The patch this nanobody covered on the aggregation promoting factor-like surface protein from Lactobacillaceae was mostly helix, flanked by loops, with several tyrosines, a tryptophan and an arginine on display. All structures and binding changes here came from computer prediction, and none was measured at the bench.

Target sequence: MNYTPKTTTTSSYSSTATGSEASAKAWIASKESGGSYSARNGQYVGKYQLSSSYLNGDYSAANQERVADNYVKSRYGSWSAAKSFWQANGWY

Starting nanobody: QVQLQESGGGLVQAGGSLRLSCAASGSDVSKNDVTWYRQAPGKQREWVATMDLRGVLHYASSVEGRFTLSRDNAKNTVYLQMNSLKPEDTAVYYCNLFVGLRAYWGQGTQVTVSS

The predicted pose of the binder on its target:
Amino acid sequence: MNYTPKTTTTSSYSSTATGSEASAKAWIASKESGGSYSARNGQYVGKYQLSSSYLNGDYSAANQERVADNYVKSRYGSWSAAKSFWQANGWY
Amino acid sequence: QVQLQESGGGLVQAGGSLRLSCAASGSDVSKNDVTWYRQAPGKQREWVATMDLRGVLHYASSVEGRFTLSRDNAKNTVYLQMNSLKPEDTAVYYCNLFVGLRAYWGQGTQVTVSS
């Protein structure tokens, strides 16, 4: 079993999720990838298992964090809403 | 320049059927998530069904078994076949296309199910 320290890769991007939003974000990351920035499932990649097309060729942890925040804001409005959707439907 | 046009709504008796269409231009329905939502007066907008960018179909539990998504790539159109309609299905139905981290919406089509 291997793991990679991922905290240093967010140096160019700071998520605005705090409190319950940060908890919901972490919960989704755990469900989607176990928290791994290197996870792959077809065209879904990384910690949040988003389409590789959304990453636009930049697979860095910082970009994965930025794209995930933008995806959830655009699609659900909040990470809490995204978590609720996931719990009801098994995907997001 | 992404545009969506819903059609196919109308008045129907309970137990009846309607087919909604969502015709897109400016982006391909086959390469992006296409979602149907509905909103009844005084209620929050409710997720109904999604055809994801892989072509996998997802339904809300309230419509599963009664509503069916399909796609015609030549017409760049997604359909929602609604069978066994109930009065609680009465709402404005909206099509949504999710492209490049942006949501694009149609104007909606009214579905009214009389008892």

Numbering is sequential along each chain, with no antibody scheme applied. At the start, the binder's Asp33 in CDR1 formed a salt bridge with target Arg75. In CDR2, Leu53 and Arg54 lay against the target's Tyr44 loop, while Thr50 and His58 joined framework Trp47 around target Trp91. In CDR3, Phe98 and Leu101 rested on the target's helices. Each mutant was built on the running best and compared with it.

With D52Q/F98Y, the complex was predicted to be much less stable. The binder's Asp52 in CDR2 had only grazed target Tyr44, whereas Phe98 had packed against target Tyr54, Tyr71, Ser74 and Arg75. The mutant gave no reliable pose. An added hydroxyl may have been awkward among those rings, but the two edits could not be separated.

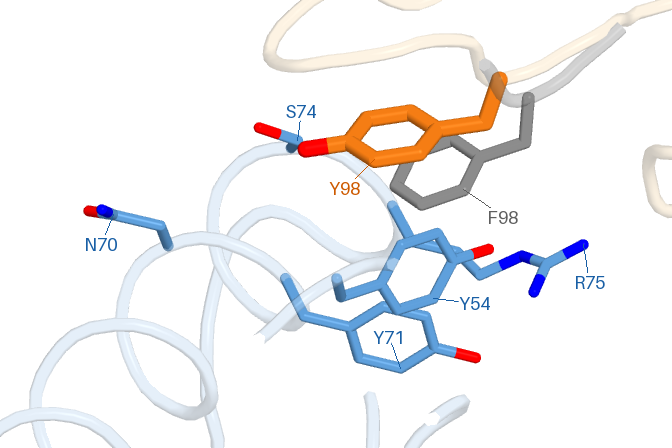
F98Y laid onto the earlier design's pose, with the old side chain gray, the new one orange, and target Tyr54, Asn70, Tyr71, Ser74 and Arg75 blue. Here and below, any dashes link polar atoms that lie close in one sampled model; the description keeps to bonds found in a majority of the models.

In the model, L101F made the binder less sticky toward the target. Leu101 had sat against target Tyr54, Val67 and Tyr71, with a backbone hydrogen bond to Ser74. A ring would seem a reasonable match for that hydrophobic surface, but this mutant could not be placed with confidence, leaving no contacts to explain the loss.

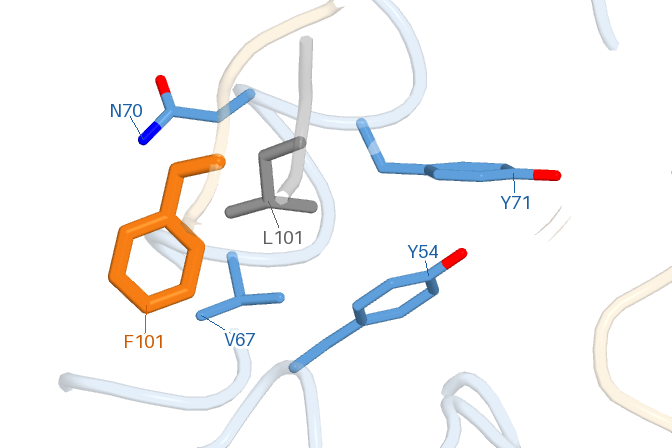
L101F beside target Tyr54, Val67, Asn70 and Tyr71.

For R54N/L101F, predicted affinity was higher, and this became the running best. Where Arg54 had simply leaned on target Tyr44, Asn54 hydrogen-bonded to it and also touched Gln43. Phe101 kept the leucine's contacts and reached target Asn70 as well. Nearby, the binder's Asp52 gained a hydrogen bond to target Tyr44, and Leu53 moved from target Gln43 and Tyr44 to Ser51 and Tyr54.

Only R54N separated this mutant from the previous one, so asparagine made the difference with Phe101 present. Perhaps the shorter side chain let CDR2 settle into a position that also suited the ring.

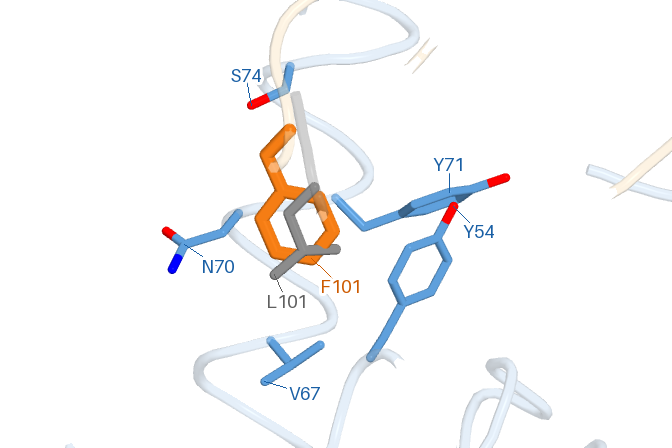
L101F with target Tyr54, Val67, Asn70, Tyr71 and Ser74.

After A103L, the binder was expected to hold on more tightly, and the edit was carried forward. Ala103 in CDR3 had made no consistent contact, and leucine just brushed target Ser74 and Arg75. A longer nonpolar side chain might cover the edge of the interface or support the loop, though such light contact explained little.

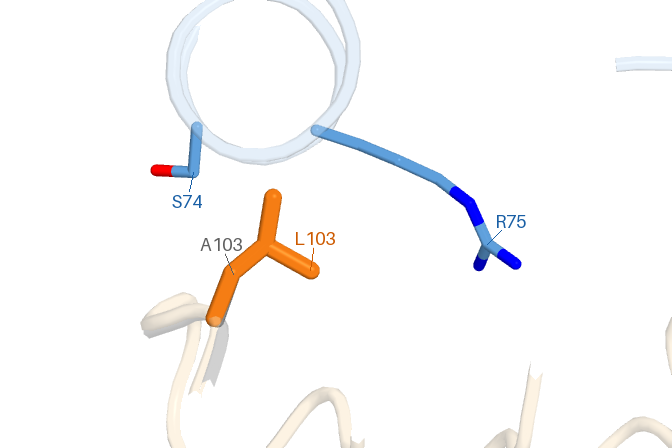
A103L near target Ser74 and Arg75.

H58F/F101Q gave a complex computed to be far less stable. The binder's His58 had lain against target Trp91, and Phe101 had covered the patch around target Val67 and Tyr71. No trustworthy pose emerged. A polar amide would be a poor substitute for a ring on that patch, although H58F could also have contributed.

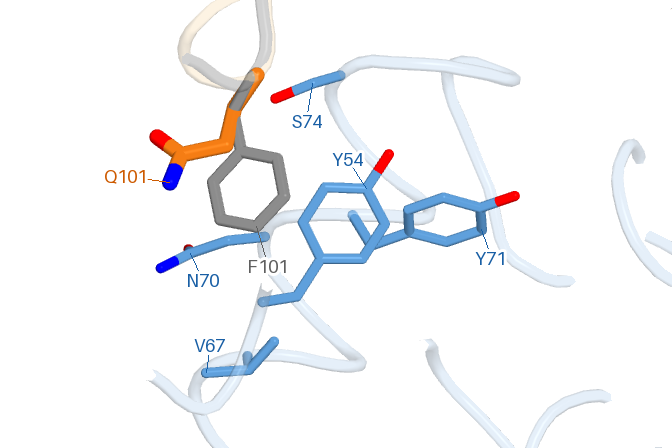
F101Q laid onto the earlier design's pose, with target Tyr54, Val67, Asn70, Tyr71 and Ser74.

D33Y/N54G left the modelled binder much less sticky. Tyr33 packed against target Tyr54, Tyr71 and Arg75 but had no charge for the salt bridge. Gly54 lost the hydrogen bond to target Tyr44 and hardly met that loop. The binder also lost a hydrogen bond from Thr35 to target Arg75 and the contact between Phe98 and target Tyr54. New aromatic packing apparently could not make up for these losses.

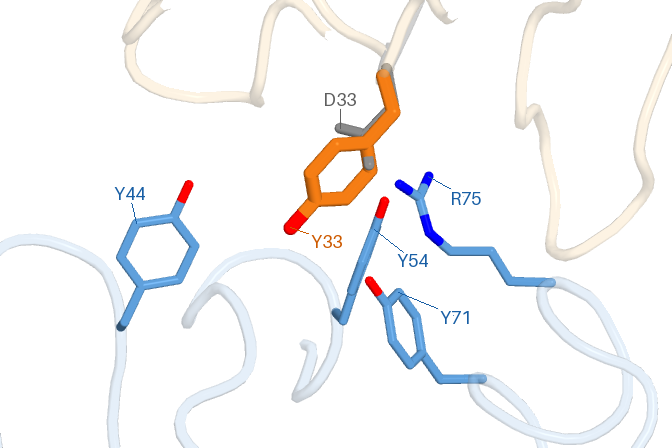
D33Y with target Tyr44, Tyr54, Tyr71 and Arg75.

The H58R/V99A mutant had higher predicted affinity and took over as the running best. Arg58 packed against target Trp91 as histidine had, while position 99 in CDR3 made no lasting contact either way. Arginine can lie favorably across a tryptophan ring, but neither edit was tested alone, and the contacts did not account for the gain. Indeed, Thr35 lost its hydrogen bond to target Arg75, and Phe98 drew away from target Tyr54.

In this new running best, the binder's Asn54 also hydrogen-bonded to target Ser51, Val56 touched target Tyr44, and Leu103 packed against target Arg75.

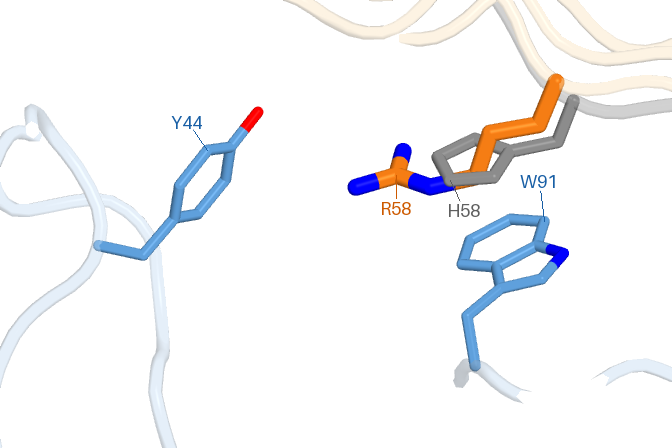
H58R with target Tyr44 and Trp91.

After T50M, the predicted grip was far looser. Methionine touched target Trp91 just as threonine had, and the binder's Leu53 picked up target Ser51, so the contacts showed no obvious fault. Possibly a longer side chain crowded a space already shared with the binder's Trp47 and Arg58.

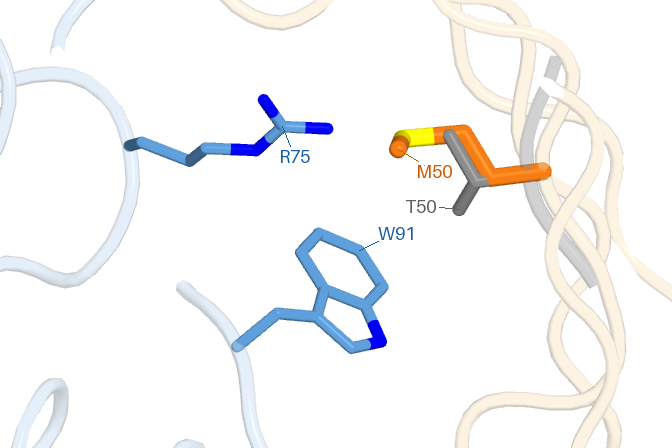
T50M with target Arg75 and Trp91.

With N54W/F101I, the complex was expected to be much less stable. The binder's Asn54 had hydrogen-bonded to target Tyr44 and Ser51, and Phe101 had spread across the helical patch. The mutant had no dependable pose. Replacing a small amide with a bulky indole, or a flat ring with a branched chain, could each have spoiled the fit.

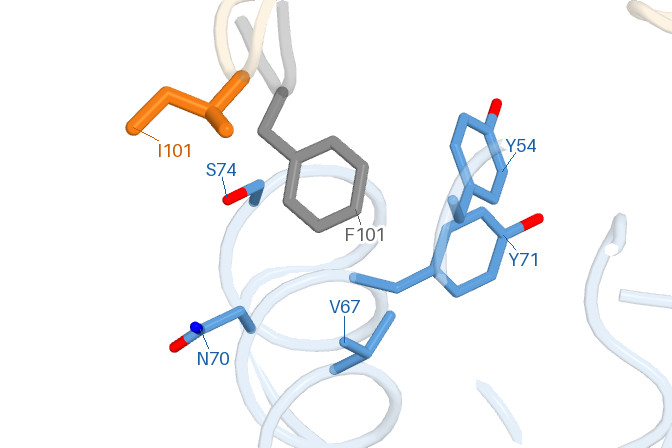
F101I laid onto the earlier design's pose, with target Tyr54, Val67, Asn70, Tyr71 and Ser74.

N54L rendered the binder less sticky in the prediction. Leucine still packed against target Gln43 and Tyr44, but the hydrogen bonds to Tyr44 and Ser51 were gone. Since leucine is close to asparagine in size and shape, this single edit suggested that the polar group itself was useful.

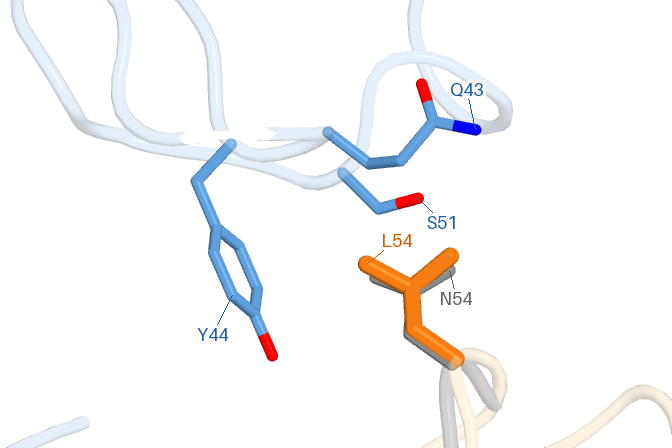
N54L with target Gln43, Tyr44 and Ser51.

Computed affinity for D52S/F101S was far lower. The binder's Asp52 had hydrogen-bonded to target Tyr44, and Phe101 had covered target Tyr54, Val67, Asn70 and Tyr71. Serine might be too short to keep the former and would offer little surface for the latter, but without a credible pose both ideas remained guesses.

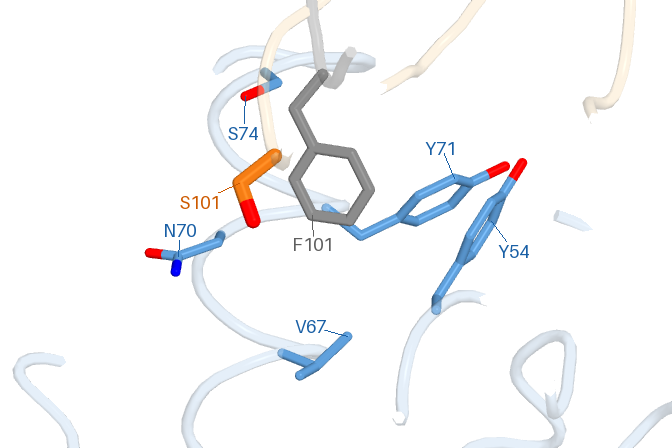
F101S with target Tyr54, Val67, Asn70, Tyr71 and Ser74.

After F98I, the binder was predicted to hold on far more loosely. Phe98 had touched target Tyr71, Ser74 and Arg75, whereas isoleucine reached only Arg75. The binder's Val56 and Leu103 also lost their packing on target Tyr44 and Arg75, respectively. New hydrogen bonds from Asp33 to target Tyr54 and Tyr71, and a contact from Leu53 to target Ser51, did not compensate. Hydrophobicity alone seemed insufficient without the reach and flat face of the ring.

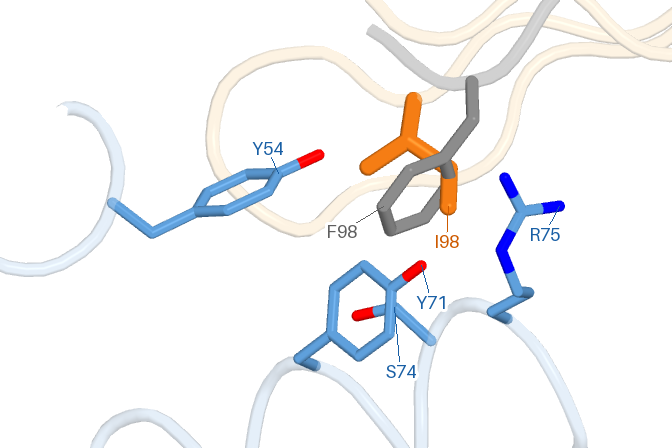
F98I with target Tyr54, Tyr71, Ser74 and Arg75.

The reversion F101L made the modelled complex much less stable. Leucine kept target Tyr54, Tyr71 and the backbone hydrogen bond to Ser74, but no longer reached Val67 or Asn70. The binder's Phe98 regained target Tyr54, while Val56 lost target Tyr44. Phenylalanine's wider coverage therefore seemed valuable here, even though the same residue had hurt in the starting design. Its worth depended on the rest of the binder.

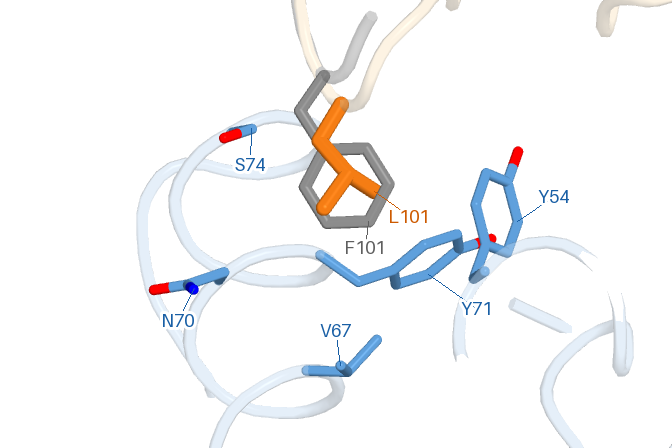
F101L with target Tyr54, Val67, Asn70, Tyr71 and Ser74.

T35I/F101V was computed to make the binder far less sticky. Thr35 in CDR1 had been only lightly in touch with target Arg75, while Phe101 had made broad contact with the helices. The pose was too uncertain to read. Valine would probably cover even less than leucine had, though the share due to T35I was unknown.

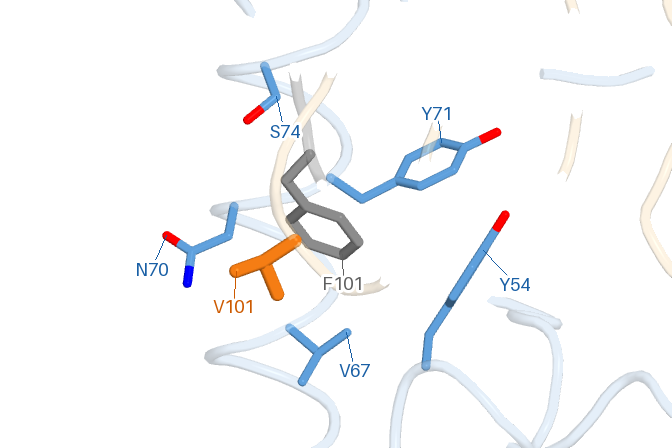
F101V with target Tyr54, Val67, Asn70, Tyr71 and Ser74.

Predicted affinity for D33Q/N54Y was much lower. Neutral Gln33 lost the salt bridge and only skimmed target Tyr71 and Arg75. The binder's new Tyr54 packed against target Gln43, Tyr44 and Ser51 and hydrogen-bonded to Ser51 and the Ser52 backbone, but no longer to Tyr44. Framework Tyr37 gained a hydrogen bond to target Arg75, and Val56 lost target Tyr44. The missing charge was a plausible cause, although, as with D33Y, position 54 had changed too.

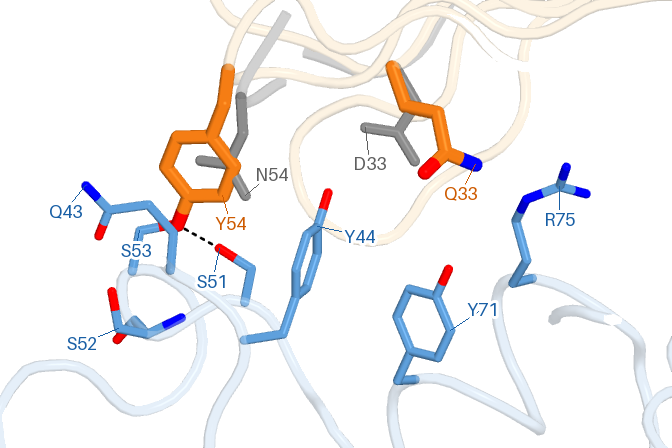
N54Y and D33Q with target Gln43, Tyr44, Ser51, Ser52, Ser53, Tyr71 and Arg75.

After T35Y/T50F, the modelled hold on the target was far looser. The binder's Tyr35 packed against target Arg75 and hydrogen-bonded to it, and Phe50 retained contact with target Trp91. However, Asp33 left Arg75, giving up the salt bridge for a hydrogen bond to target Tyr54, which Phe98 also touched again. The binder's Asn54 lost its hydrogen bond to target Tyr44. The added bulk may have displaced better interactions than it supplied.

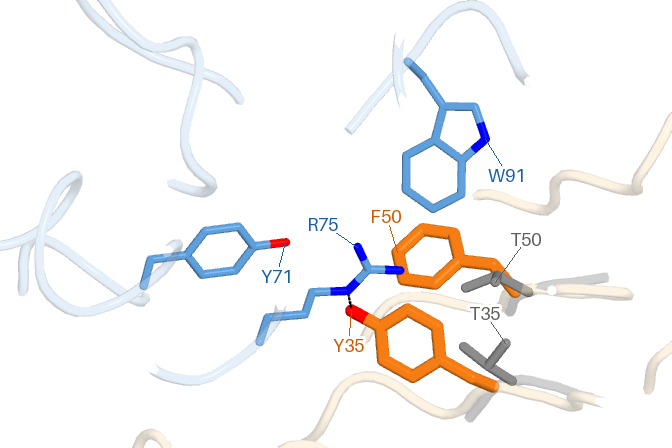
T35Y and T50F with target Tyr71, Arg75 and Trp91.

With N54R/L103S, the complex was predicted to be far less stable. Arg54 kept the packing on target Gln43 and Tyr44 and the hydrogen bond to Tyr44, but lost the one to Ser51. Ser103 barely reached target Ser74 and Arg75, and the binder's Val56 came off target Tyr44. This agreed with the earlier preferences for asparagine and leucine, without showing which mattered more.

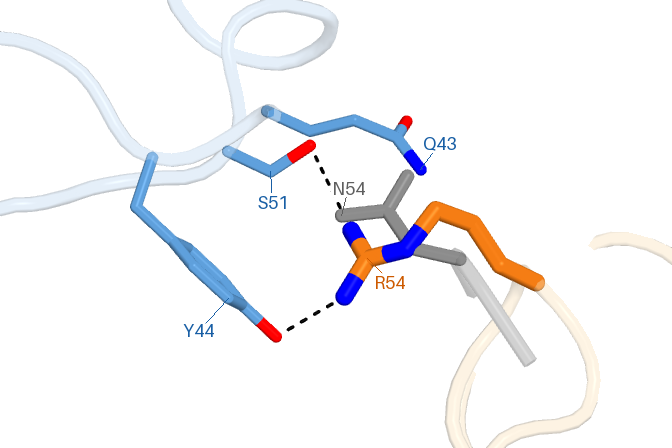
N54R with target Gln43, Tyr44 and Ser51.

F98I/F101I left the binder much less sticky in the model. Both CDR3 phenylalanines had packed against target Tyr71 and its neighbors, and without them no convincing pose was found. F98I had already been costly alone, and a second branched side chain presumably could not restore the coverage.

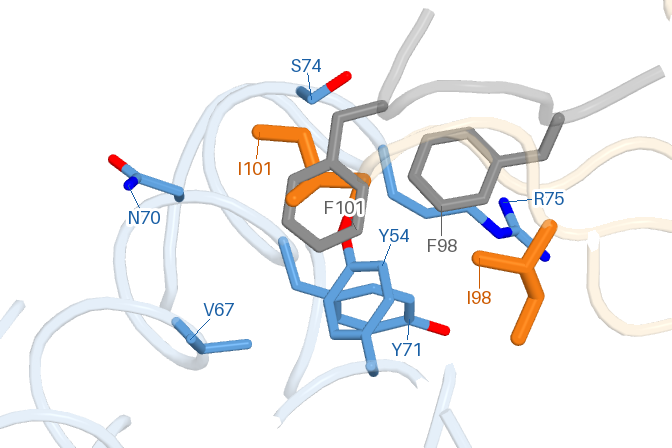
F101I and F98I with target Tyr54, Val67, Asn70, Tyr71, Ser74 and Arg75.

The best design overall carried R54N/H58R/V99A/L101F/A103L. It was predicted to bind far better than the starting nanobody, and its interface was modelled with confidence.

Final sequence: QVQLQESGGGLVQAGGSLRLSCAASGSDVSKNDVTWYRQAPGKQREWVATMDLNGVLRYASSVEGRFTLSRDNAKNTVYLQMNSLKPEDTAVYYCNLFAGFRLYWGQGTQVTVSS

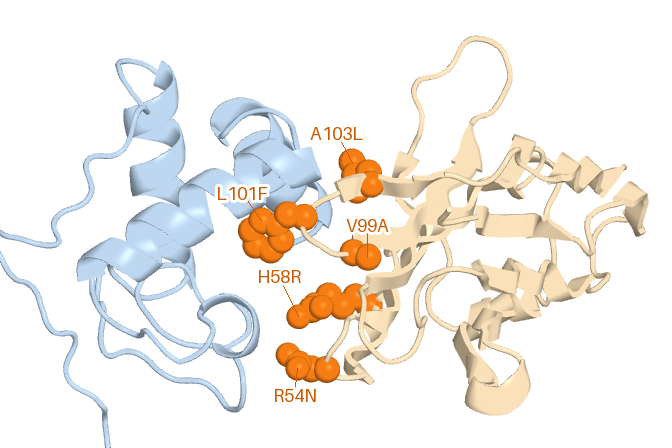
The whole final complex, with the target pale blue, the binder pale orange, and side chains that differ from the start as orange spheres.

On the target's helices, the predictions favored phenylalanines at binder positions 98 and 101, together covering target Tyr54, Val67, Asn70, Tyr71, Ser74 and Arg75. The benefit of Phe101 appeared only in designs that also had Asn54. Around target Arg75, they favored an acidic residue at binder position 33, though it was never changed alone, and leucine at 103. At the target's Tyr44 loop, they favored short polar side chains, with the binder's Asp52 and Asn54 bonding to Tyr44 and Asn54 also to target Ser51. Against target Trp91, the preferred design kept Trp47 and a small Thr50, and added Arg58, whose gain could not be separated from V99A.

The predictions argued against replacing either phenylalanine with a smaller side chain, enlarging position 50, stripping the polar group from position 54, or breaking the salt bridge to target Arg75. Extra contacts did not rescue the mutants that gave up those features.